# Shaping a minibinder against mitochondrial transcription termination factor 4

The target is mitochondrial transcription termination factor 4 from Theria.

Target sequence: MTQQRIDALVSVLKDRCLFTGQQVTEILYSCPRVLQEDPSALEYKFQYAYFRMGIKQRDLVKTRYFQYSMTKIRQRHVFLERLGLYQTPDKKGQTQICNPSVNSVLRVPEAEFLAKTAHSSQEEFEVFKQLLAREGLEEGEGLSVSEDEESDLADTDGSDDDEDKGRNAEGAEGE

Starting binder: MSLIDEVKKALEKHKGTPKGKRLERLLRFIIAELEEIERLAKRSPERARRRYKQLEKIVINYVEEGQ

Every structure and binding outcome here is predicted by computation rather than measured.

## The charged side chains around target R52, E43 and E135

The first candidate is R51E. Binder R51, on helix 3, sits near the positively charged target R52 and R74. The substitution is predicted to be strongly affinity-enhancing and becomes the current lead. E51 forms a salt bridge with target R52. Trading repulsion for attraction probably outweighs its new proximity to target E81.

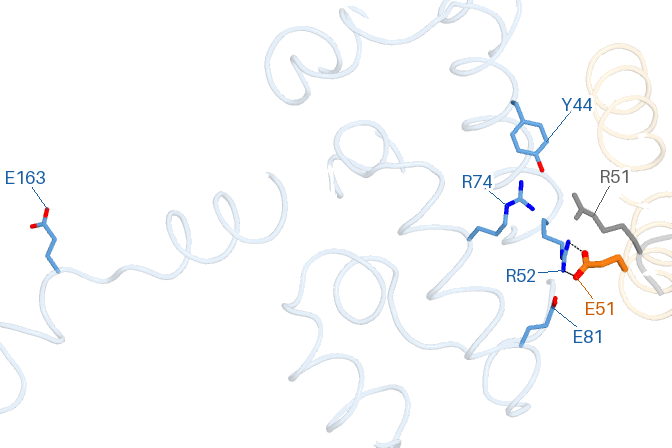
R51E beside target R52, R74 and E81, with the old side chain gray, the new one orange and target residues blue. Dashes in these pictures mark polar contacts in a single prediction; the description keeps to bonds found in a majority of the models.

Next comes R28K+E36F+S44N. On helix 2, binder R28 pairs with target E43 and E36 lies near the like-charged target E139, while loop residue S44 hydrogen-bonds to target E135. With these substitutions, the binder is expected to outbind the current lead, so they carry forward. K28 keeps the salt bridge and nestles against E43, N44 keeps the hydrogen bond, and F36 grazes target R74. Relieving repulsion at position 36 may help, though no substitution is tested alone.

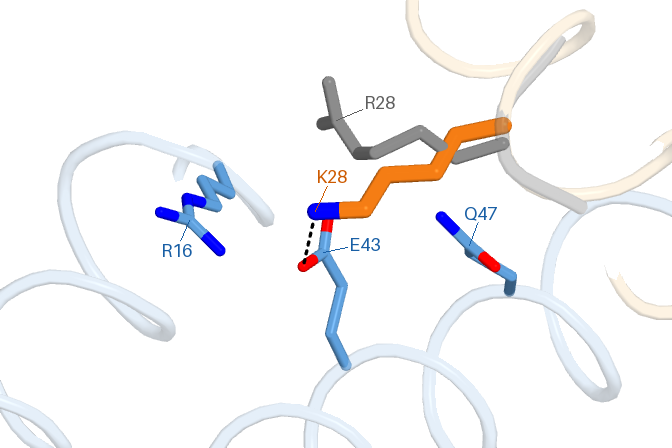
R28K with target R16, E43 and Q47.

In F36L+R47H, binder F36 only brushes target R74, while R47, on helix 3, pairs with target E135 but also sits near R74. The variant looks like a better binder in the model and takes the lead. L36 contacts target L137, H47 hydrogen-bonds to target R82 and E135, and binder E33 gains a salt bridge with target R52. A largely neutral histidine may suit this arginine-rich patch.

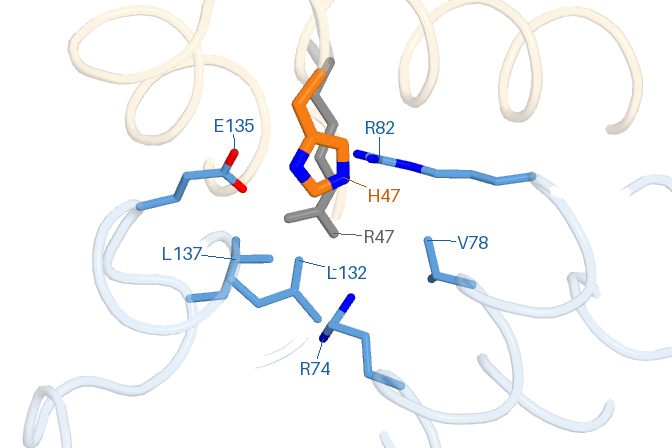
R47H among target R74, R82 and E135.

A32H+Q54R changes binder A32, which rests on target Y44, and Q54, which lies against target R52 and E81. Predicted affinity turns out lower, and the lead stands. The binder shifts position, with H32 reaching target L143 and R54 pairing with E81 while approaching R52. Added bulk or renewed repulsion could be responsible.

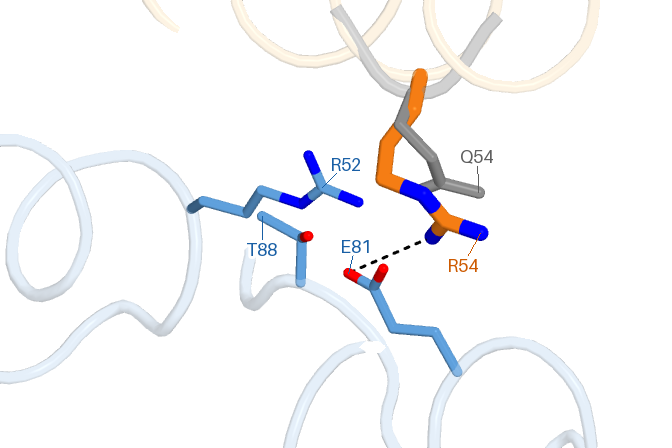
Q54R with target R52, E81 and T88.

## The aromatic face around target F51 and its flanks

F29A+H47K+R50W alters binder F29, which lies across target Y44, Q47, Y48 and F51, along with H47, bonded to target R82 and E135, and R50, near R82. This makes for a far worse predicted binder and is dropped. No reliable binding arrangement emerges. Removing the central aromatic ring is a plausible cause, but the other substitutions may contribute.

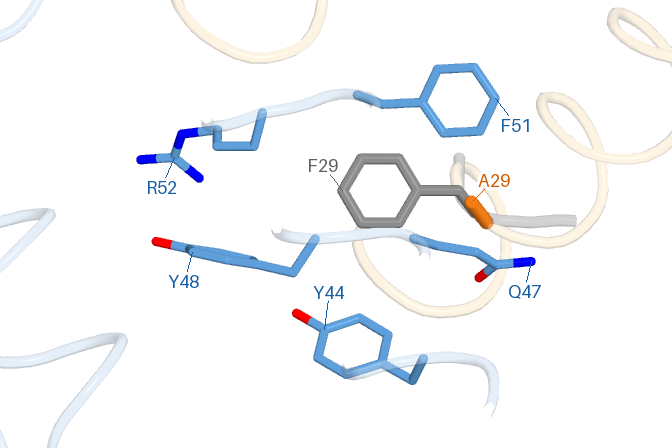
F29A laid onto the earlier design's pose, with target Y44, Q47, Y48 and F51.

The next candidate is R25Q+H47Y+Y62N. Binder R25 touches target L18 and F51 and bonds to the backbone of target R16, H47 links target R82 and E135, and Y62 leans on F51. Modelled affinity increases, making this the current lead. Q25 hydrogen-bonds to target E43 and Q47, Y47 lies against target L132 and E135, and N62 retains the F51 contact. Binder R22 also gains a hydrogen bond to target Y50. Glutamine may fit because it bonds without bringing positive charge toward R16.

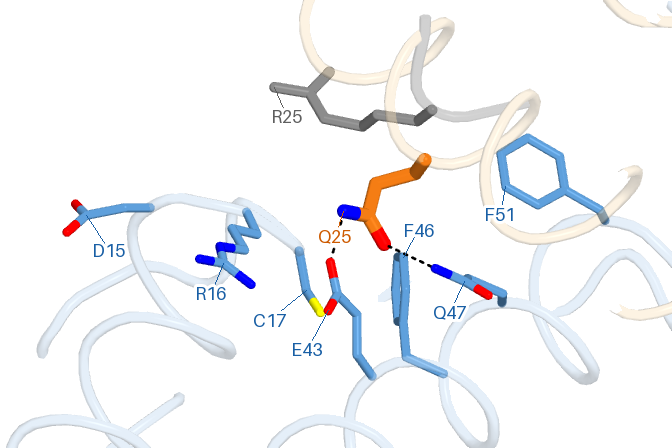
R25Q with target R16, E43, Q47 and F51.

K21H+L26F+F29N modifies helix 2, where binder K21 touches target L18, L26 touches target F51, and F29 spans the aromatic patch. It is classed as strongly affinity-reducing by prediction and is set aside. The model cannot place the binder with confidence. A small polar residue at position 29 would cover the target's rings poorly, although its effect is not isolated.

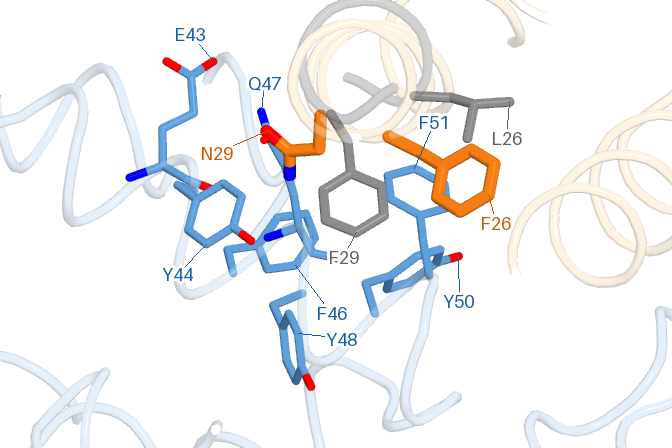
F29N and L26F laid onto the earlier design's pose, near target Y44, Y48 and F51.

L26F+L36Y+Q54N replaces binder L26, against target F51, L36, now just grazing target R74, and Q54, which hydrogen-bonds to target E81 and T88. With these included, the binder is expected to fall far short of the lead, which stays. F26 still meets F51 and Y36 rests on R74, but the shorter N54 loses the hydrogen bonds. Binder I58 and N62 also leave F51, suggesting that helix 3 sits less snugly.

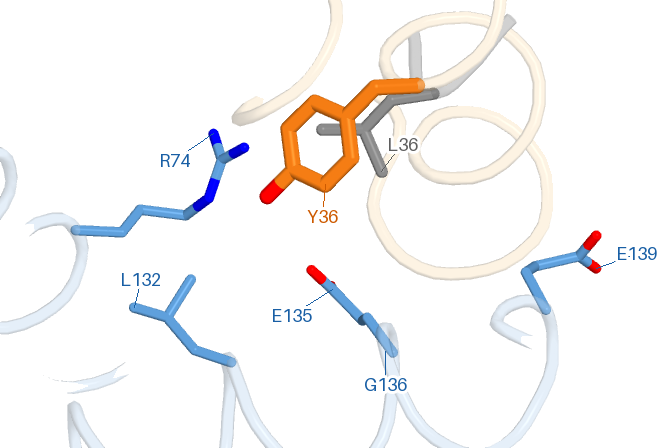
L36Y with target R74, L132 and E135.

N61D+N62T changes the far end of helix 3. Binder N61 touches target D90 and bonds to the backbone of target P89, while N62 touches target F51. The variant looks neither better nor worse in the prediction and is not adopted. D61 trades the backbone bond for contact with target K91, T62 only skims F51, and binder R22 loses its bond to target Y50. This edge seems fairly tolerant.

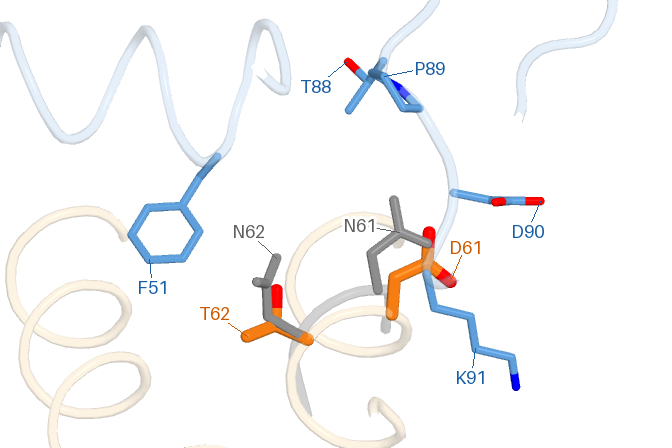
N61D and N62T near target F51, P89, D90 and K91.

## From target R16 across to the helix bearing E135

In P18R+E33L+Y47D, binder P18 has only a glancing contact with target L18, E33 bonds to target Y44 and R52, and Y47 rests on target L132 and E135. Computed affinity turns out much lower, so the lead is unchanged. No dependable complex is predicted. Leucine cannot make glutamate's polar bonds, and aspartate would bring negative charge toward E135, so either could contribute.

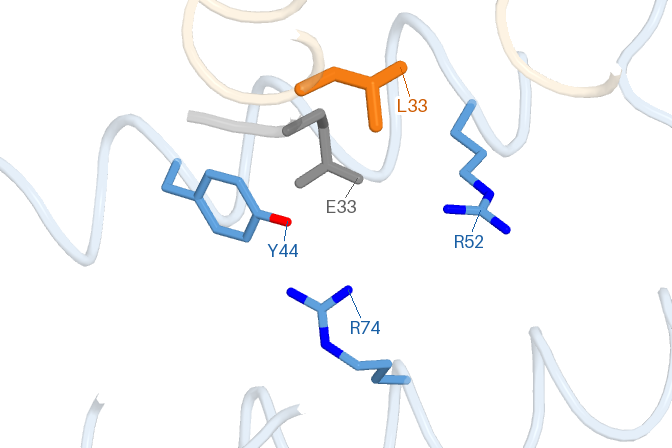
E33L laid onto the earlier design's pose, with target Y44, R52 and R74.

Q25R+K28R+Y47R restores the starting arginines. In the lead, binder Q25 bonds to target E43 and Q47, K28 pairs with E43, and Y47 contacts target L132 and E135. The combination makes for a worse predicted binder and is discarded. R28 keeps its salt bridge and R47 forms one with E135, but Q25's hydrogen bonds and the L132 contact disappear. The added salt bridge apparently does not compensate.

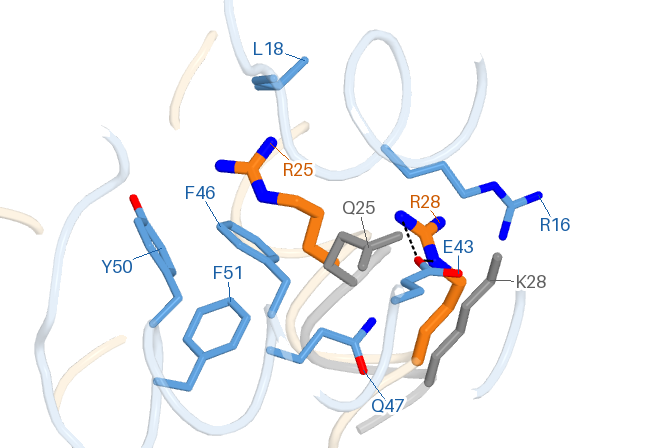
Q25R and K28R with target R16, E43, Q47 and F51.

K28F+L36G+L40P changes binder K28, paired with target E43, L36, at the fringe of target R74, and L40, against target E135. Modelled affinity decreases, and the lead is kept. F28 leans on target R16 without a salt bridge, G36 makes no lasting contact, and P40 still meets E135. Binder Y47 loses target L132. Glycine and proline both tend to destabilize helices, so helix 2 itself may suffer.

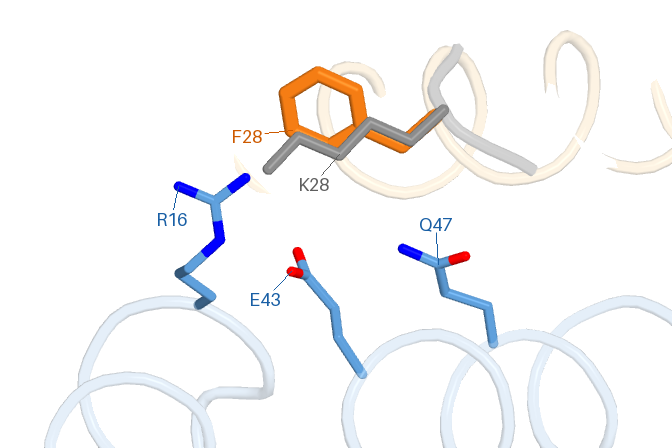
K28F with target R16, E43 and Q47.

## Target R52 and the neighboring rings

E33G+R39Y+I58S replaces binder E33, bonded to target Y44 and R52, R39, which brushes target G140, and I58, lying against target F51 and R52. The predicted classification is strongly affinity-reducing, and the candidate is dropped. Its placement on the target is uncertain. Glycine and serine would plausibly strip both polar and hydrophobic support from around R52.

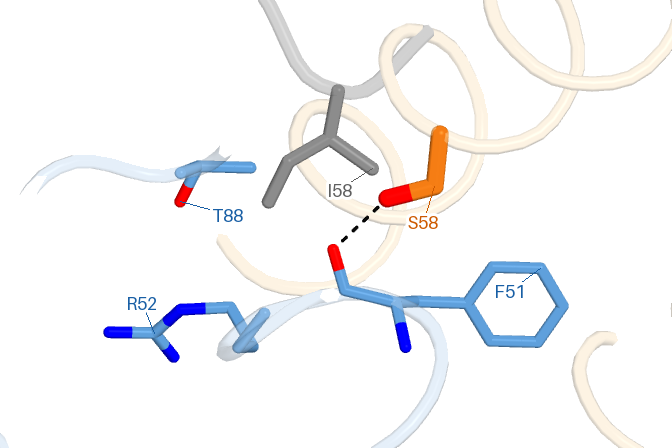
I58S with target F51, R52 and T88.

Q25R+Y47R+E51Y involves binder Q25, bonded to target E43 and Q47, Y47, against target L132 and E135, and E51, paired with target R52. The binder is expected to underperform the lead by a wide margin and is not kept. R25 loses the E43 bond, and R47 pairs with E135 but approaches target R82. Y51 touches R52 and target L137 without a salt bridge. The drop exceeds that of Q25R+K28R+Y47R, consistent with the negative charge at position 51 mattering.

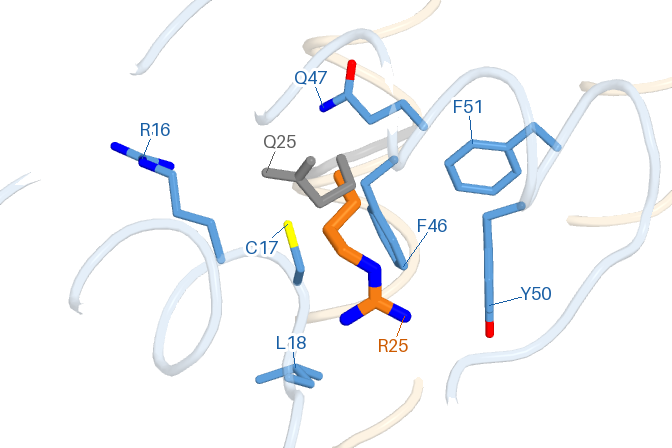
Q25R with target R16, L18, Q47 and F51.

F29M+R39Q+I58L exchanges binder F29, on the aromatic patch, R39, just reaching target G140, and I58, against target F51 and R52. The variant looks like a far worse binder in the model, and the lead stands. M29 loses target Y44, L58 loses R52, and Q39 makes no persistent contact. Binder E33 and Q54 also lose their bonds to target R52 and E81, respectively. Since positions 29 and 58 stay hydrophobic, side-chain shape may matter too.

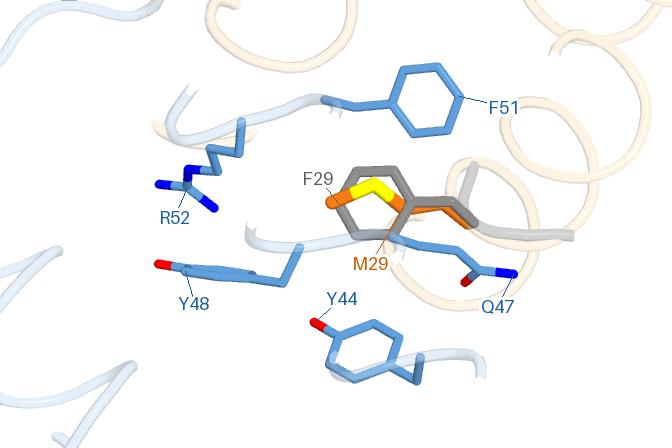
F29M with target Y44, Q47, Y48 and F51.

## The interface as a whole

The best design carries R25Q+R28K+E36L+S44N+R47Y+R51E+Y62N. It is predicted to bind far better than the starting binder, with a confidently modelled interface.

Final binder: MSLIDEVKKALEKHKGTPKGKRLEQLLKFIIAELELIERLAKRNPEYARREYKQLEKIVINNVEEGQ

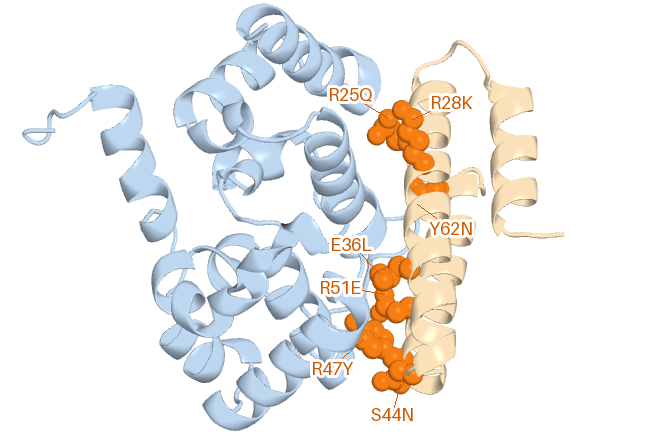
The final complex, with the target pale blue, the binder pale orange and side chains that differ from the start as orange spheres.

The predictions favor a hydrophobic center, with binder F29 across target Y44, Y48 and F51, supported by L26, A32 and I58. Beside it, they favor acidic binder residues at 33 and 51, facing target R52. Only R51E is tested alone, so the other preferences are inferred from combinations.

Around that center, the favored binder has glutamine at 25 to bond with target E43 and Q47, lysine at 28 to pair with E43, and glutamine at 54 to reach target E81 and T88. At 47, a largely uncharged ring is preferred, with tyrosine contacting target L132. Binder positions 61 and 62 appear more forgiving.

The predictions argue against positive charge near target R52, R74 and R82, against replacing binder F29 or I58 even with other hydrophobic residues, and against adding glycine or proline within helix 2.